# Mutating an antibody Fv against a DUF1257 protein

Target, a DUF1257 domain-containing protein from Cyanophyceae: MSHFQTLRSKLTDIELLKTCLRELGITVQTNTEVRGAGCQRIQADVVAVLEGGYDIGWSRNPNGSLDLVADLWGVASKHNIAELMSSINQKYMLNKTLTAIQQPGLQHARVQVMMQS

Starting Fv: VH: QVQLVQSGAEVKKPGASVKVSCKASGYTFTDYDLHWVRQAPGQGLEWMGTISPYRGMSNYAQKFQGRVSMTRDTSTSTVYMELSSLRYEDTAVYYCARFDLIYNPKAPFDSDNYKAYWGQGTLVTVSS VL: QSVLTQPASVSGSPGQSITISCTGTSSDVFLIGGVSWYQQHPGKAPKLMIYEDSKRPSGVSSRFSGSKSGNTASLTISGLQAEDEADYYCFSLISLFTYVFGGGTKLTVL

Predicted structure:
């Protein structure tokens, strides 16, 4: 019995996602399985390996966006998943902005980076 | 063939509690979340909460936190919504529903798995 | 005071097209999941017309189309017919396991 669910997202940059996960101290694996309940597994392109036996994965949607794939209630039983997802999204948007500011012609800009919890 | 069949109408006094049941059939009960949605007379739809039948875990709209409890019985494929400390403004039709905003990978590209299924509704009237 | 704001009413004549909007109160409201649209006739349970922003379930007329741009989703009904007169609700995931309906829009066909 599989309880994996997919959540549509607007994240598109898989390399940026990996960077964001690592900066949050989360172990990242690629092209591997997401752990769910019992021995259930599902393939994903990027996997956030979490303590407690449940992982979060992302897979590329045909339209270029990344779909989150996980046993979401299983993850929620072991982690504060809402807080975790908020942290990932905030880090992603911050790093996307910082990358845009570092392009040629913008290197002289001073940006005060605000981290919000 | 998916069916959600709810318990019958209830009349309650203010301060009482009501427990509405929703029996699911025609699919594997533990594979899909179920939701409770209410509609007061002449008003819009209001999402109350969701329950995972597999885990028995629930999440409630903040408005109902502390007054609502959602449970399930996997042996009868039934979910329950209990609303306590009833007020006159809790008079509404209460629906259970299966609507899949979160895609279930068991049937990843079958558009029929995104169909919404609604119970027939249960009228709860709160009056003295 | 819904997170998703819809006009209270819209109207159109038979054969016209109309658009119903659904606007999130913050830019983050549509970052997670897709928008669904429900049609409700008086005394009946809601019927799903659009899911994942723009997809139609089988059996729903192609006269119904959906789109999303930024924090605004839209339902467009072309070739308006008398039976389209109903209430319409947008519906979305606003955080994991937390959902919301828009306030609803009454469509009148004149």
């Amino acid at each position: 019995m599989s309880h994996f669910q997919t959540l549509r997202s607007k994240l598109t940059d898989i390399e940026l996602l990996k960077t964001c996960l690592r900066e949050l101290g989360i172990t990242v694996q690629t092209n591997t399985e997401v752990r769910g309940a019992g021995c259930q597994r599902i393939q994903a392109d990027v996997v956030a390996v979490l303590e407690g036996g449940y992982d979060i994965g992302w897979s590329r949607n045909p339209n270029g966006s990344l779909d989150l794939v996980a046993d979401l209630w299983g993850v929620a039983s072991k982690h504060n998943i809402a807080e975790l997802m908020s942290s990932i999204n905030q880090k992603y948007m911050l790093n996307k902005t910082l990358t845009a500011i570092q392009q040629p012609g913008l290197q002289h800009a001073r940006v005060q980076v605000m981290m919000q919890s | 063939q998916v069916q959600l069949v709810q318990s019958g109408a209830e009349v309650k006094k203010p301060g009482a509690s009501v427990k509405v049941s929703c029996k699911a059939s025609g699919y594997t009960f533990t594979d899909y979340d179920l939701h409770w949605v209410r509609q007061a007379p002449g008003q819009g739809l209001e999402w109350m909460g969701t329950i995972s039948p597999y885990r028995g875990m629930s999440n409630y709209a903040q408005k109902f936190q502390g007054r609502v409890s959602m449970t399930r019985d996997t042996s009868t494929s039934t979910v329950y919504m209990e609303l306590s400390s009833l007020r006159y403004e809790d008079t509404a039709v209460y629906y259970c529903a299966r609507f899949d905003l979160i895609y279930n990978p068991k049937a990843p590209f079958d558009s029929d798995n995104y169909k919404a299924y609604w119970g027939q509704g249960t009228l709860v009237t709160v009056s003295s | 005071q819904s997170v998703l704001t819809q006009p209270a009413s819209v109207s159109g004549s038979p054969g016209q097209s109309i658009t119903i909007s659904c606007t999130g109160t913050s830019s983050d409201v549509f970052l997670i999941g897709g928008v669904s649209w429900y049609q409700q006739h008086p005394g009946k349970a809601p019927k799903l017309m659009i899911y994942e922003d723009s997809k139609r379930p089988s059996g729903v007329s192609s006269r119904f189309s959906g789109s999303k741009s930024g924090n605004t989703a839209s339902l467009t009904i072309s070739g308006l017919q008398a039976e389209d007169e109903a209430d319409y609700y947008c519906f979305s995931l606003i955080s994991l396991f937390t959902y919301v309906f828009g306030g609803g829009t009454k469509l009148t066909v004149l």

The site includes a strand running from Q5 to R8 and a helical patch bearing L72, W73, I81 and M85. Heavy and light chain residues are prefixed H: and L:, while target residues have no prefix. Numbering is sequential along each chain.

All structures and outcomes here are computed, not measured in an assay. Each step mutates the template, the best design so far.

## Around W73 and the target's N-terminus

Step 1. H:D33 hydrogen-bonds to Q5 and W73 and rests against W73, L:F30 grazes K10, and L:L93 lies against L7. Does H:D33Q/L:F30M/L:L93F help or hurt?

Result: It hurts predicted binding badly. No reliable complex emerges, and the loss cannot be assigned to any one mutation.

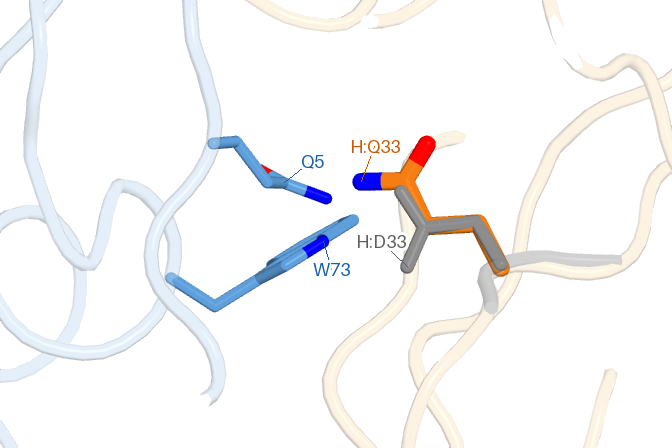
H:D33Q overlaid on the template's pose near Q5 and W73, with the old side chain gray, the new one orange and target residues blue. Dashes in these pictures mark polar contacts in a single prediction; only those that persist from model to model count as bonds in the text.

Step 2. H:S58 only brushes W73. What happens to binding with H:S58T?

Result: Predicted binding is roughly unchanged, so serine stays. Threonine also just brushes W73, suggesting that its extra methyl group matters little.

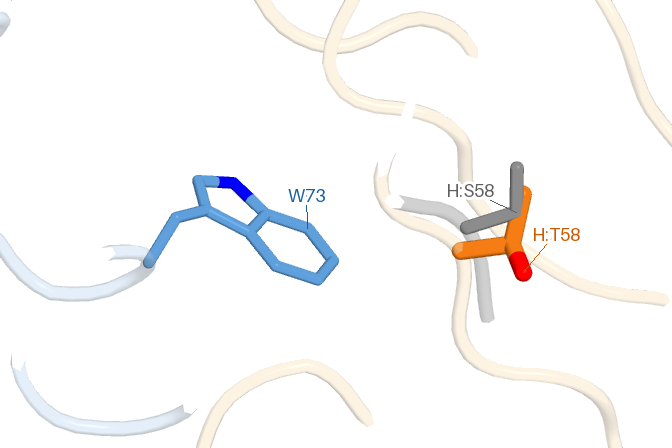
H:S58T beside W73.

Step 3. H:S52 sits against W73, L:L96 against I81 and M85, and L:F97 against L72 and W73. Would you expect H:S52L/L:L96R/L:F97L to destabilise the complex?

Result: Yes, it is likely much less stable, and its geometry is uncertain. Crowding near W73, a charge on a hydrophobic patch and loss of an aromatic ring are all possible causes.

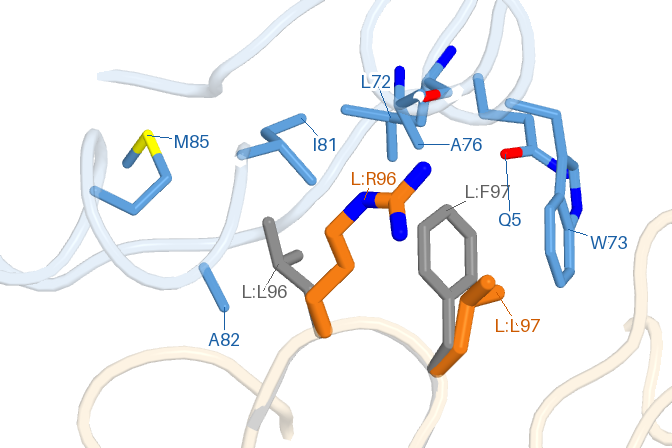
L:L96R/L:F97L overlaid on the template's pose near L72, W73, I81 and M85.

Step 4. H:D33K puts a positive charge in place of the aspartate bonded to Q5 and W73. Does binding go up, go down or stay flat?

Result: Sharply down in the prediction, with no dependable placement of the Fv. Lysine is longer and cannot accept hydrogen bonds, either of which may matter.

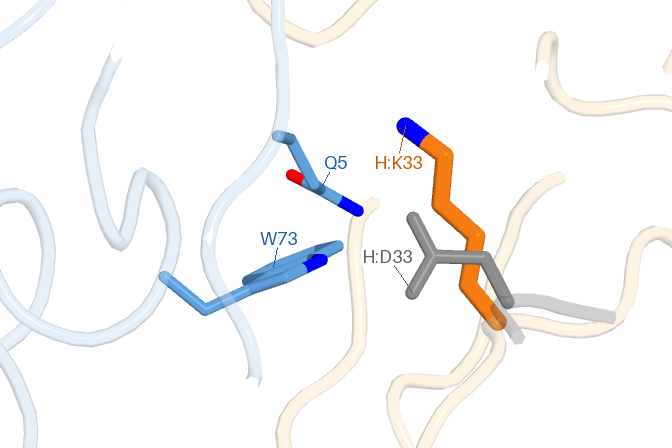
H:D33K overlaid on the template's pose beside Q5 and W73.

Step 5. H:D33N offers Q5 and W73 an amide of nearly the same shape as aspartate. Is it tolerated without loss of affinity?

Result: No, predicted affinity falls steeply, and no convincing complex forms. Size alone seems insufficient: the site probably needs the carboxylate's charge or its paired acceptor oxygens.

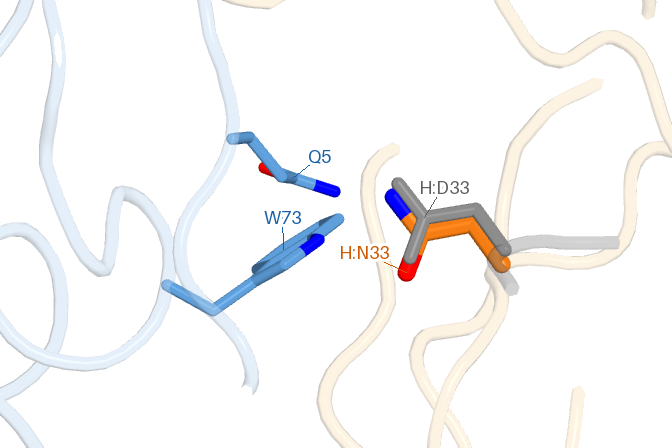
H:D33N superimposed on the template's pose, with Q5 and W73.

Step 6. H:Y54 leans on M1 and H3 at the target's N-terminus. Can you order H:Y54S without worrying about losing binding?

Result: Yes, binding is predicted to improve, and this becomes the template. Serine only skims S2 and H3. Nearby, H:R55 trades contact with Y54 for H3, and H:N59 reaches W73. These shifts may contribute, though they do not clearly explain the gain.

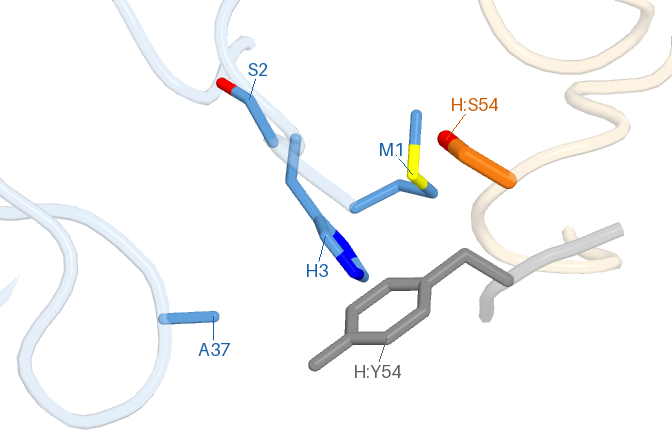
H:Y54S with M1, S2, H3 and A37.

## The strand and its neighbouring helix

Step 7. H:Y114 hydrogen-bonds to R8 in the starting model but has no consistent target contact in the template. Does H:Y114G help or hurt?

Result: Neither, by prediction, and tyrosine stays. Glycine has no lasting contact either, so the ring appears dispensable for binding.

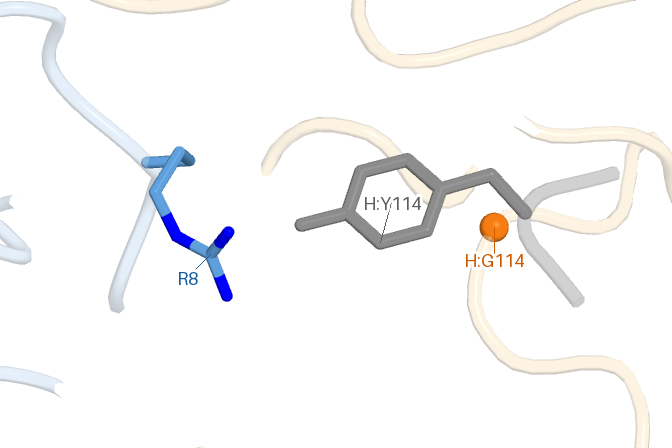
H:Y114G with R8.

Step 8. L:F97 nestles against L72 and W73. What happens to binding if we go with L:F97E?

Result: Predicted binding gets far weaker, leaving no trustworthy structure. A carboxylate probably pays heavily for shedding water beside these hydrophobic side chains.

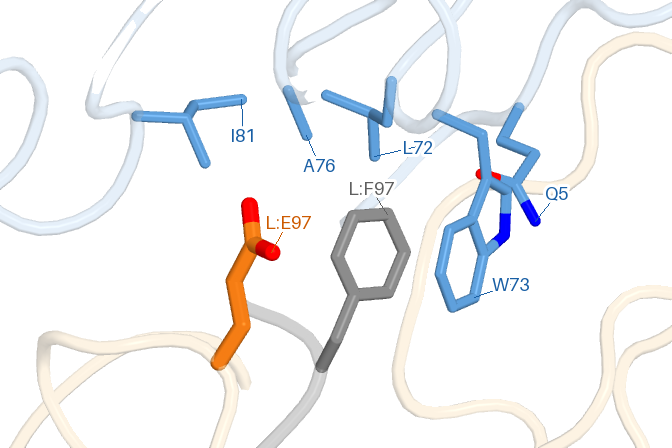
L:F97E overlaid on the template's pose near Q5, L72, W73 and I81.

Step 9. H:Y103 lies against T6, and their backbones share a hydrogen bond. Would you expect H:Y103F to destabilise the complex?

Result: No, stability likely stays about the same, and the template is unchanged. Phenylalanine preserves the packing and backbone bond, which do not need a hydroxyl, although H:D33 loses its bond to W73.

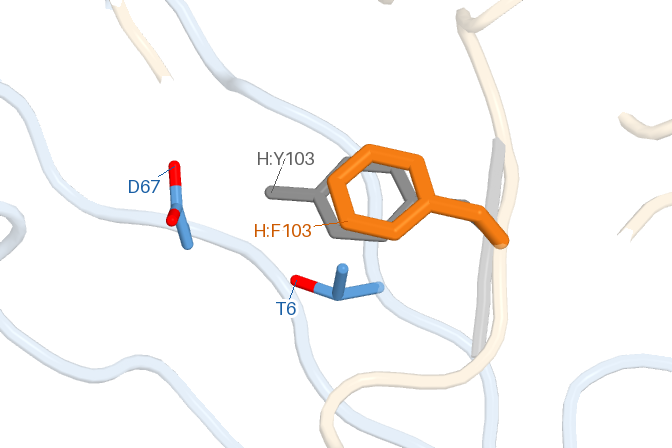
H:Y103F with T6 and D67.

Step 10. H:D33 still hydrogen-bonds to Q5 and W73. Up, down or flat: how does H:D33I affect binding?

Result: Far down, as computed, with no credible binding geometry. Isoleucine's side chain cannot hydrogen-bond, and its failure alongside lysine and asparagine points to a specific need for the carboxylate.

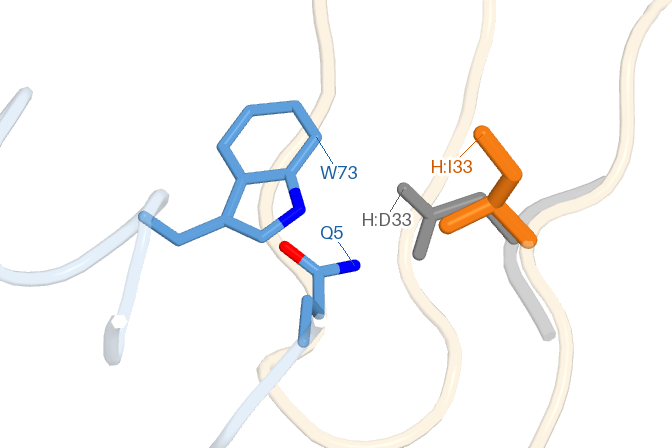
H:D33I placed on the template's pose next to Q5 and W73.

Step 11. H:Y103 holds T6 through side chain and backbone, L:D28 grazes Q90, and L:D53 forms a salt bridge with K10. Is H:Y103A/L:D28Y/L:D53Y tolerated without loss of affinity?

Result: No, predicted affinity drops. H:A103 keeps the backbone bond but loses the packing, L:Y28 brushes S86, and L:Y53 rests on K10 without pairing charges. Losing the ring or the salt bridge could be responsible, but this step cannot separate the mutations.

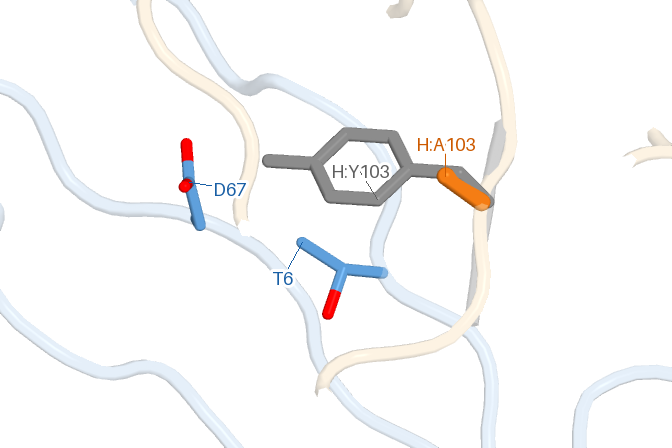
H:Y103A with T6 and D67.

## The hydrophobic patch and the rim

Step 12. L:L96 touches L72, I81 and M85 in the template. Can you order L:L96I without fear of losing binding?

Result: Yes, binding is expected to improve, and the mutation joins H:Y54S in the template. Isoleucine keeps L72 and I81 but not M85, while L:S95 gains contact with A82 and L:F97 with Q5. Branching closer to the backbone may seat this loop better while keeping it hydrophobic.

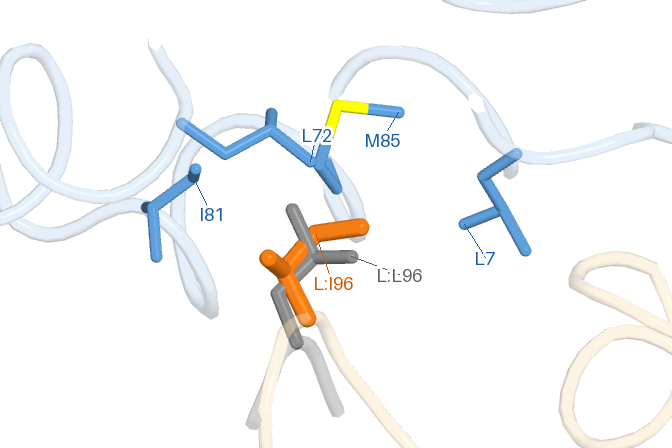
L:L96I among L7, L72, I81 and M85.

Step 13. H:S54 now lightly touches M1 and H3. Does the reversal H:S54Y help or hurt?

Result: Neither, as modelled, so serine stays. Tyrosine settles against H3, while H:R55 loses H3 and H:N59 loses W73. Undoing those gains from step 6 costs nothing evident, so serine's advantage seems to depend on context.

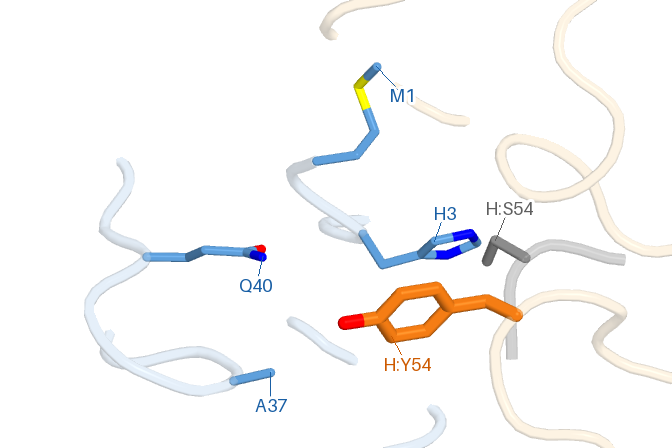
H:S54Y with M1, H3, A37 and Q40.

Step 14. L:F30 makes only glancing contact with K10. What happens to binding with L:F30I?

Result: Very little in the prediction, and the template stands. Isoleucine has no persistent target contact, as suits a position that seems peripheral.

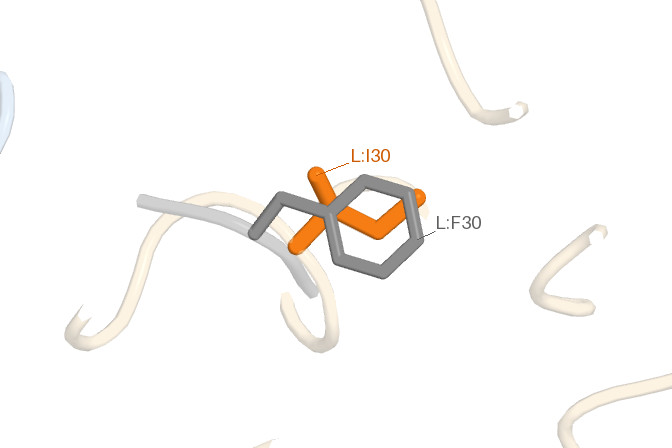
L:F30I, with no target residue close enough to draw.

Step 15. The ring of L:F97 now meets Q5, L72 and W73. Would you expect L:F97I to destabilise the complex?

Result: Yes, a large destabilisation is predicted. Isoleucine leaves those partners for I81, and the salt bridge from L:E52 to R8 disappears. With glutamate also failing, the position probably needs the reach and flat face of a ring, beyond simple hydrophobicity.

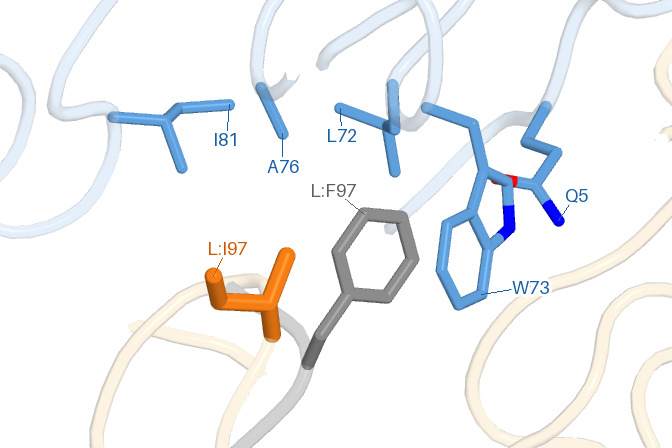
L:F97I with Q5, L72, W73, A76 and I81.

Step 16. H:R55 lies against H3 and W73 and forms a salt bridge with D71. H:N104 skims S2, F4 and Q5, and L:G33 shares a backbone hydrogen bond with R8. Up, down or flat: how does H:R55Y/H:N104P/L:G33I affect binding?

Result: Up, by prediction, and this becomes the template. H:Y55 fits against H3, D71 and W73 and hydrogen-bonds to D71. H:P104 brushes F4 and T6, while L:I33 gives up the backbone bond and meets L7. Elsewhere, H:I102 reaches L72, H:Y103 bonds to R8 and H:F109 touches N61. Added packing or a loop stiffened by proline may help, but no mutation can be credited alone.

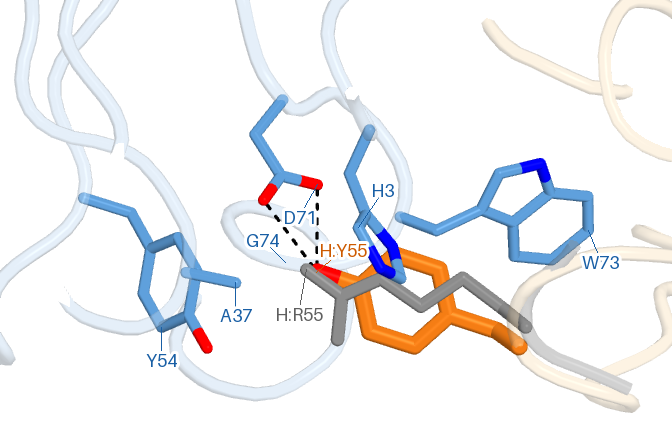
H:R55Y with H3, Y54, D71 and W73.

## The whole interface

The best design carries H:Y54S/H:R55Y/H:N104P/L:G33I/L:L96I. It is predicted to bind far better than the starting Fv, with a confidently modelled interface.

Its sequence: VH: QVQLVQSGAEVKKPGASVKVSCKASGYTFTDYDLHWVRQAPGQGLEWMGTISPSYGMSNYAQKFQGRVSMTRDTSTSTVYMELSSLRYEDTAVYYCARFDLIYPPKAPFDSDNYKAYWGQGTLVTVSS VL: QSVLTQPASVSGSPGQSITISCTGTSSDVFLIIGVSWYQQHPGKAPKLMIYEDSKRPSGVSSRFSGSKSGNTASLTISGLQAEDEADYYCFSLISIFTYVFGGGTKLTVL

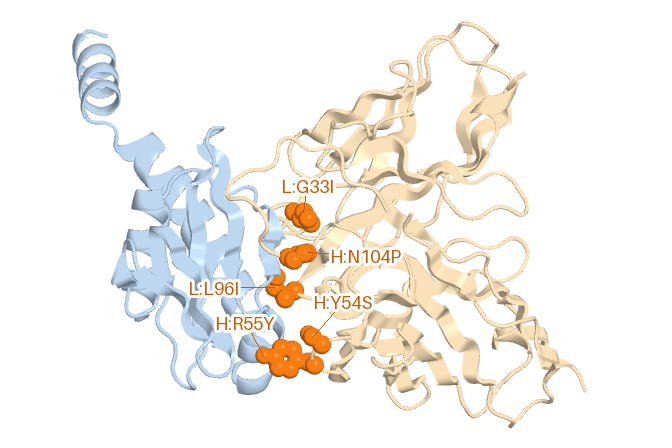
The final complex, with the target pale blue, the binder pale orange and side chains that differ from the start as orange spheres.

The predictions favor a binder that surrounds W73 and grips the nearby strand. The clearest preferences are aspartate at H:33, bonding to Q5 and W73, and phenylalanine at L:97, against L72 and W73. H:T50, H:S52, H:Y55, H:M57 and H:N59 complete the tryptophan's surroundings. Beside I81 and M85, isoleucine is preferred to leucine at L:96.

Along the strand, the favored design pairs the backbone of H:103 with T6, where tyrosine and phenylalanine serve about equally. It covers L7 with the aliphatic H:I102, L:I32, L:I33 and L:L93, and meets R8 and K10 with the acidic L:E52 and L:D53. H:R55Y/H:N104P/L:G33I is supported only as a set.

The predictions argue against replacing H:D33, even with asparagine, or removing the ring of L:F97. Bulk at H:52, charge at L:96 and alanine at H:103 are suspect, though tested only in combinations. The mutations tried singly at H:58, H:114 and L:30 make little predicted difference.